Researcher: The target is a bacterial DUF736 domain-containing protein: MTKLVIGAFKPSRSGGWEGTVRTLVVNAKVRLVPNDDRAGPNAPTFRVMMGSSRIGDAWEARWGSDGGRSYFRVSLDDPFLRMPLSAALFPDEEGANAQLVWTRPSKDEGKDQKPGKSLGGKRAVEG

The starting binder is a nanobody, numbered sequentially: EVQLVESGGGLVQPGGSLTLSCAASGSLSSFDIVAWYRQAPGKKRELVAGINFLDQTVYMDSVKGRFTISRDNAKNSVYLQMNSLRAEDTAVYYCAAEIVTGKPHDYWGQGTLVTVSS

Modelled complex:
Amino acid sequence: MTKLVIGAFKPSRSGGWEGTVRTLVVNAKVRLVPNDDRAGPNAPTFRVMMGSSRIGDAWEARWGSDGGRSYFRVSLDDPFLRMPLSAALFPDEEGANAQLVWTRPSKDEGKDQKPGKSLGGKRAVEG
Amino acid sequence: EVQLVESGGGLVQPGGSLTLSCAASGSLSSFDIVAWYRQAPGKKRELVAGINFLDQTVYMDSVKGRFTISRDNAKNSVYLQMNSLRAEDTAVYYCAAEIVTGKPHDYWGQGTLVTVSS
Repeated sequence: MTKLVIGAFKPSRSGGWEGTVRTLVVNAKVRLVPNDDRAGPNAPTFRVMMGSSRIGDAWEARWGSDGGRSYFRVSLDDPFLRMPLSAALFPDEEGANAQLVWTRPSKDEGKDQKPGKSLGGKRAVEG
Repeated sequence: EVQLVESGGGLVQPGGSLTLSCAASGSLSSFDIVAWYRQAPGKKRELVAGINFLDQTVYMDSVKGRFTISRDNAKNSVYLQMNSLRAEDTAVYYCAAEIVTGKPHDYWGQGTLVTVSS
């Protein structure tokens, strides 16, 4: 299993979300702040802030076109990370709480590689 | 590459029930969202029901109370229980899935036909 709940958030007064991200190496208060510098259709919906530092971005997505429920794609980045950390923020139906779910990146992103465990123990060698 | 395979479609009378299944060739628990869509002839594809990793669900208004989506990670499958079927539910039903680190709704099944007719 490669998914973990790594954070809990509540609506903030500023129109975004605030909460904590908690993992083995991270324990931080984090805010998703409305992005007032939207320069195009791909601009993030929120800036992800830790204190005064921008540590990432979030984009709104929907489950469907006809009034579907919102969720948010979250990307966190930091000079100490080897690659951006990607997660999904899922508000509950009432919009009162949201959980941040991290997914371990798949090796078969853009490739046809499956883990070559001889069964579940090992991946194909790899480089 | 992940494949989604739908089953359970068929012909049923109004008021009847069907259960659709969506089996994944990869691990179903890797998806953030799995959803059923449907498309009737001459109409746009529309979301019917969805379920996410946290077991939160959404339904289009016309199916609330009649359809139930569920997930069984042990069987690597998502189900759509359809009760009180109506003629307007006639459509090809598609299973779709998304991983947030991938593209929205990256994975689609081939579809299964549901026909509701007297």

Modeller: All structures and binding effects here are computed estimates that experiments would need to confirm.

Researcher: Binder Thr101, in CDR3, grazes target Ser86 and Glu109. How does Thr101Asp compare with the start?

Modeller: It probably matches it, so the start remains the running best. Aspartate only brushes target Ser86, Pro105 and Ser106, perhaps too lightly for its charge to matter.

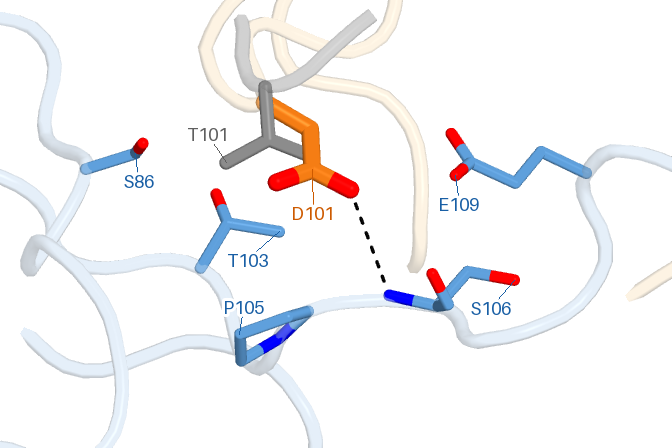
Thr101Asp beside target Ser86, Pro105, Ser106 and Glu109, with the old side chain gray, the new orange and target residues blue. The close-ups each come from a single predicted structure, whose polar contacts are dashed; only those that persist from model to model count as bonds in the text.

Researcher: In CDR2, Gly50 just reaches target Trp63. Does binding survive Gly50Leu intact?

Modeller: No, it is predicted to weaken. Leucine packs against Trp63, but the binder shifts, losing a hydrogen bond to that residue's backbone and some packing on target Phe90. There may be too little room.

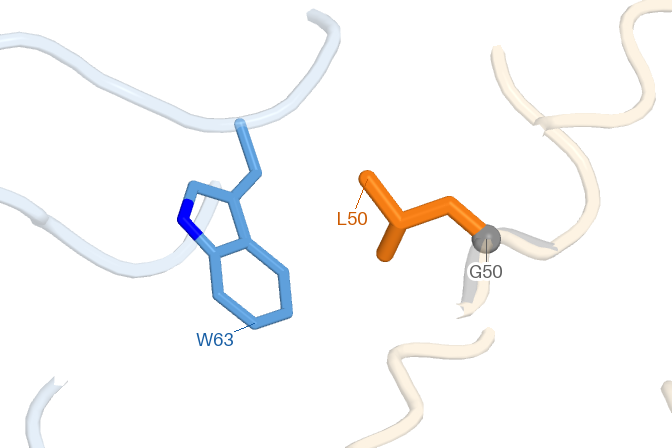
Gly50Leu beside target Trp63, with the old binder overlaid on the new pose.

Researcher: Gln56, also in CDR2, lies against target Arg69 and hydrogen-bonds to it and to the target's Pro91 backbone. Which way, if any, would Gln56Lys move binding?

Modeller: Sharply downward, by prediction. No reliable pose emerges, so new contacts are unknown, but a positive charge beside Arg69 plausibly replaces hydrogen bonding with repulsion.

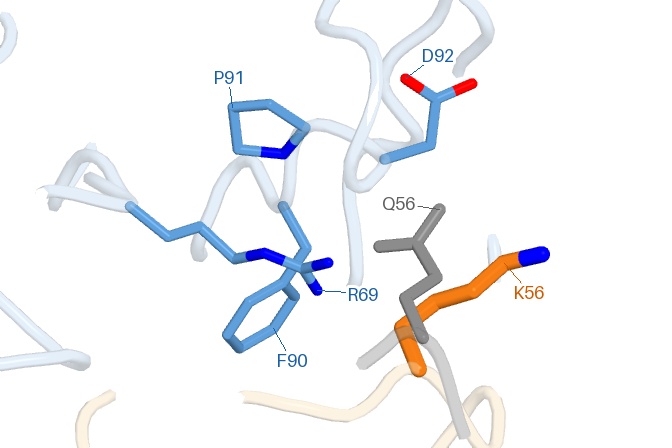
Gln56Lys with target Arg69, Phe90, Pro91 and Asp92.

Researcher: Val100 in CDR3 rests on target Arg73 and Ala88. Is Val100Phe an upgrade?

Modeller: No, a predicted downgrade. The ring meets target Tyr71 and Phe90, and the backbone hydrogen-bonds to Arg73, but binder Tyr37 loses its bond to target Trp63. The added bulk may displace the binder.

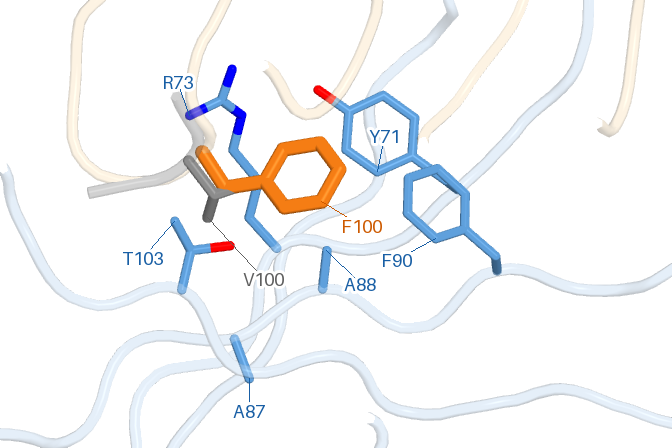
Val100Phe among target Tyr71, Arg73, Ala88 and Phe90.

Researcher: Phe53 in CDR2 contacts target Lys3 and Val101, while the Gly102 backbone in CDR3 hydrogen-bonds to target Arg73. How does Phe53Ile/Gly102Pro compare with the running best?

Modeller: This candidate probably outperforms it, and both mutations carry forward. Isoleucine keeps the same partners, proline meets target Trp59 and Ser75, and binder Thr101 takes over the backbone bond to Arg73. Proline may stiffen the loop, but neither mutation can be credited alone.

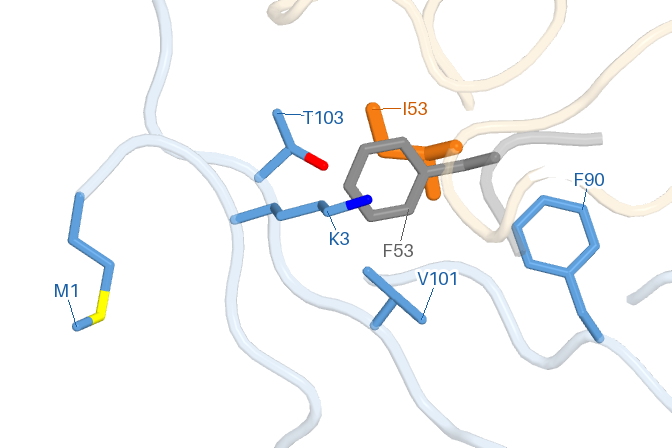
Phe53Ile with target Lys3, Phe90 and Val101.

Researcher: With binder Thr101 now bonded to target Arg73, does binding hold up under Thr101Asp?

Modeller: No, modelled binding weakens. Aspartate merely skims target Ser86, the Arg73 bond disappears, and binder Pro102 leaves target Trp59. The position seems less tolerant once it engages the target.

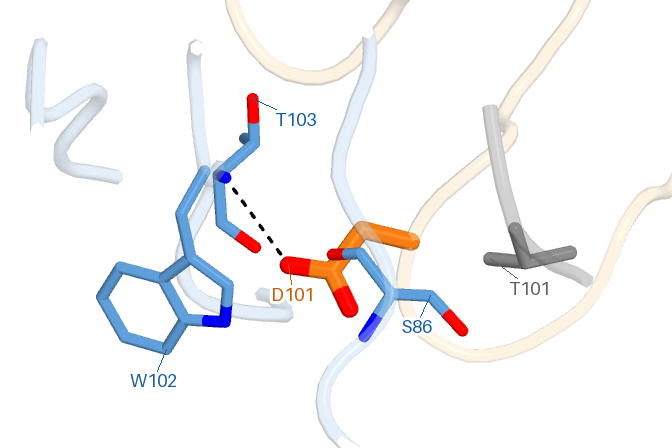
Thr101Asp near target Ser86, Trp102 and Thr103, with the old binder overlaid on the new pose.

Researcher: Ser27 in CDR1 has no lasting target contact. Where, if anywhere, would Ser27Asn move binding?

Modeller: Predicted binding stays about put, and serine is kept. Asparagine finds no steady partner either, which likely explains the indifference.

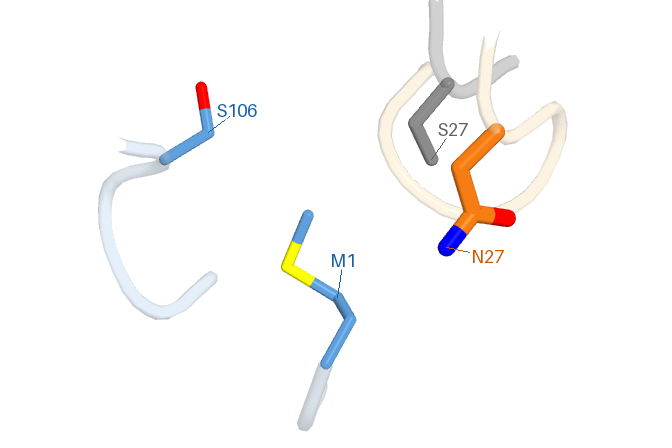
Ser27Asn with target Met1 and Ser106.

Researcher: Asn52 in CDR2 sits against target Trp63 and Phe90. Is Asn52Gly an upgrade?

Modeller: No, a computed downgrade. Glycine hardly reaches Trp63, and binder Leu54 also loses Phe90. Binder Tyr37 gains hydrogen bonds to the target backbone, apparently too little to repay the lost packing.

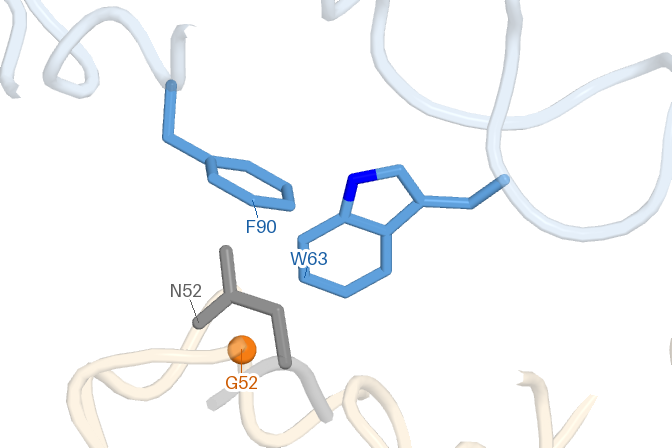
Asn52Gly beside target Trp63 and Phe90.

Researcher: His105 in CDR3 makes no consistent target contact. How does His105Thr fare against the running best?

Modeller: It probably matches it, so histidine stays. Threonine is equally unengaged, suggesting that this position contributes little.

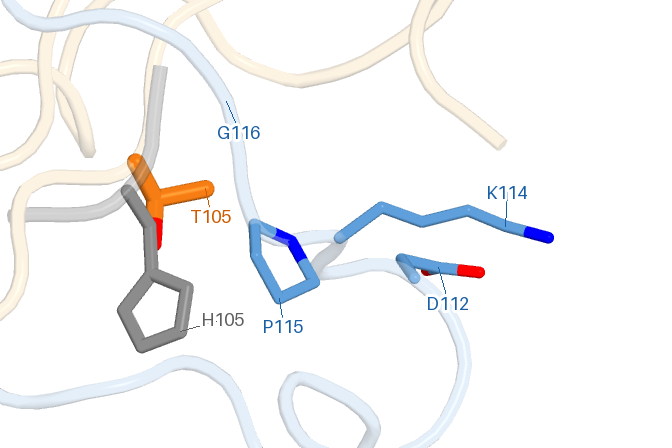
His105Thr with target Asp112, Lys114 and Pro115.

Researcher: Glu98 in CDR3 leans on target Tyr71 and hydrogen-bonds to it. Does binding survive Glu98Leu?

Modeller: Yes, and it is predicted to improve, giving a new running best. Leucine has no steady target contact, but in the shifted pose binder Tyr37 regains its bond to the target's Trp63 backbone, and binder Thr101 settles against target Ser86 and Ala87. Other contacts are lost, so the benefit may be indirect and is not clearly explained.

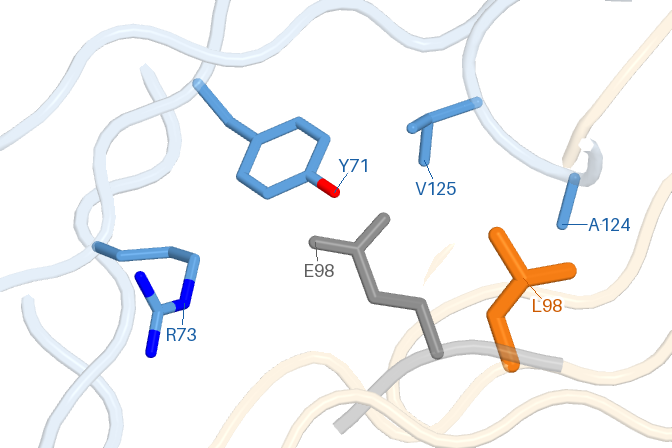
Glu98Leu with target Tyr71 and Arg73.

Researcher: Binder Asn52 still touches target Trp63 and Phe90. In what direction, if any, would Asn52Gln move binding?

Modeller: Steeply downward in the predictions. Glutamine keeps Phe90 but loses Trp63, while binder Ile33 and Leu54 lose packing. Since glycine also does worse, asparagine's particular size seems to suit this spot.

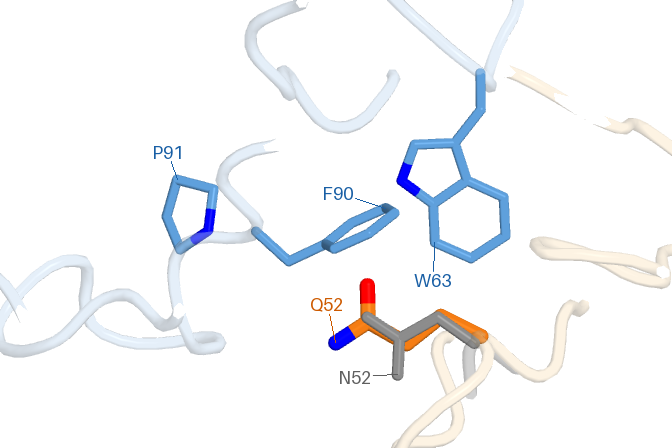
Asn52Gln beside target Trp63, Phe90 and Pro91.

Researcher: Asp32 in CDR1 forms a salt bridge with target Lys3, and binder Gly50 grazes target Trp63. Is Asp32Ser/Gly50Arg an upgrade?

Modeller: No, a large predicted downgrade. Serine loses the bridge and only brushes target Phe90. Arginine bonds to the Trp63 backbone in place of binder Tyr37, and binder Leu47 comes off that tryptophan. Lost charge pairing and crowding are both plausible, but cannot be separated here.

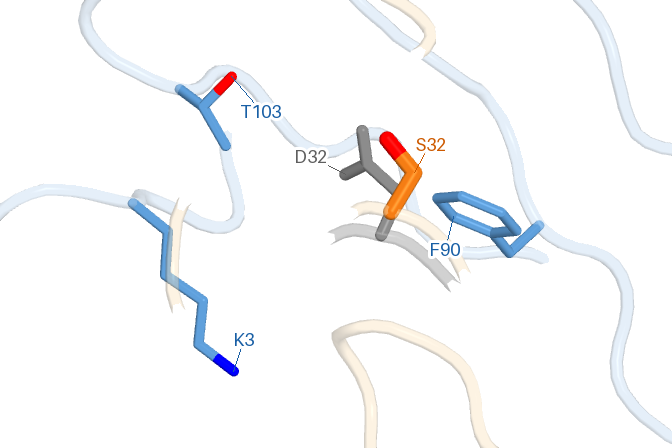
Asp32Ser with target Lys3, Phe90 and Thr103.

Researcher: Pro104 in CDR3 rests against target Arg73. How does Pro104Tyr measure up to the running best?

Modeller: Probably about level, so proline remains. Tyrosine gives up Arg73 for glancing contacts with target Tyr71 and Glu126. Binder Glu46 also moves away from the like-charged target Asp66, which might offset that loss.

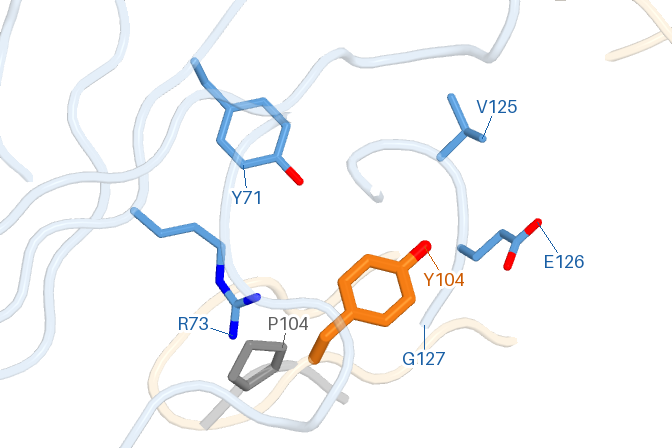
Pro104Tyr near target Tyr71, Arg73 and Glu126.

Researcher: Binder His105 still lacks a regular target partner. Does binding come through His105Gln intact?

Modeller: Yes, it is expected to stay intact, though the mutation is not kept. Like threonine, glutamine forms no lasting contact, consistent with a position outside the interface.

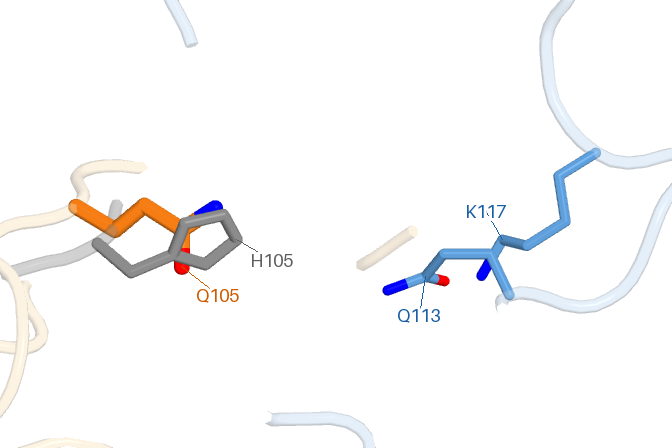
His105Gln with target Gln113 and Lys117.

Researcher: Val58 in CDR2 contacts Trp63 and Arg69 in a target loop. Which way, if any, does Val58Tyr take binding?

Modeller: Upward, as modelled, and this candidate becomes the running best. Tyrosine keeps both partners and adds target Gly68, while binder Gln56 recovers its packing on Arg69 and its bond to the target's Pro91 backbone. Broader coverage of the loop may outweigh losing binder Tyr37's hydrogen bond.

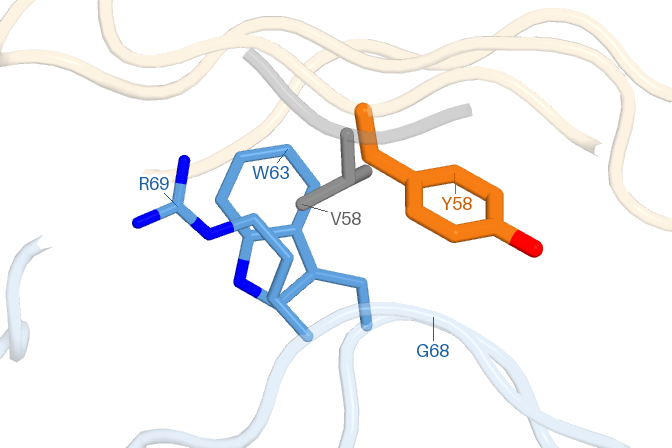
Val58Tyr beside target Trp63, Gly68 and Arg69.

Researcher: Asp106 in CDR3 lightly touches target Gly121 and Lys122. Is Asp106Thr an upgrade?

Modeller: No, more of a predicted sidegrade, and aspartate stays. Threonine has no stable contact, so those fringe interactions probably add little.

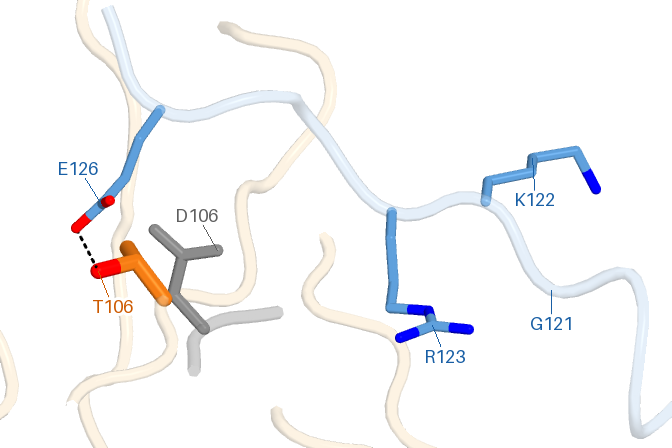
Asp106Thr with target Gly121, Lys122 and Arg123.

Researcher: Binder Thr101 now lies along target Ser86, Ala87 and Ala88. How does Thr101Asp compare with this running best?

Modeller: It probably underperforms it by a wide margin. Aspartate holds only Ser86. A carboxylate is costly to strip of water and likely suits the alanines poorly, which could explain why a mutation tolerated at a loose contact hurts at a close one.

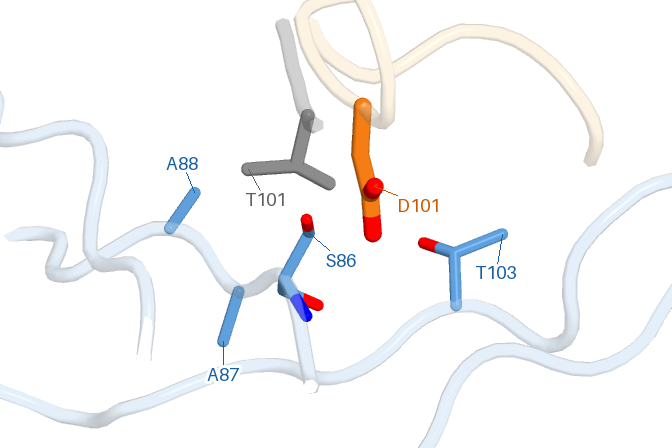
Thr101Asp beside target Ser86, Ala87 and Ala88.

Researcher: Which candidate is best overall?

Modeller: The one carrying Phe53Ile/Val58Tyr/Glu98Leu/Gly102Pro, predicted to bind far better than the start, with a confidently modelled interface: EVQLVESGGGLVQPGGSLTLSCAASGSLSSFDIVAWYRQAPGKKRELVAGINILDQTYYMDSVKGRFTISRDNAKNSVYLQMNSLRAEDTAVYYCAALIVTPKPHDYWGQGTLVTVSS

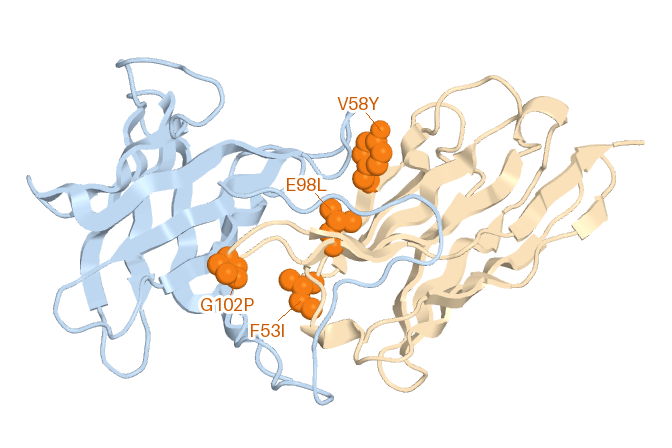
The final complex, with the target pale blue, the binder pale orange and the mutated side chains as orange spheres.

Researcher: What does this target want from a binder?

Modeller: The predictions favor close-fitting cover for its aromatic residues Trp63, Tyr71 and Phe90, supplied by binder Ile33, Asn52, Leu54, Tyr58 and Val100. Size matters locally: a broad ring suits binder position 58, compact valine suits 100, and asparagine at 52 beats both a smaller and a longer residue. Nonpolar Ile53 and Leu54 on the binder also cover target Val101.

Around that patch, they favor polar partners for the target's basic residues: acidic binder Asp32 for Lys3, neutral binder Gln56 for Arg69, and CDR3 backbone for Arg73. They also prefer threonine at binder 101, leucine over glutamate at 98, and Ile53 with Pro102 as a pair.

They disfavor bulk at binder 50 or 100, lysine at 56, and aspartate at 101 once that position engages the target. Binder positions 27, 104, 105 and 106 tolerate the mutations tried, without predicted gain.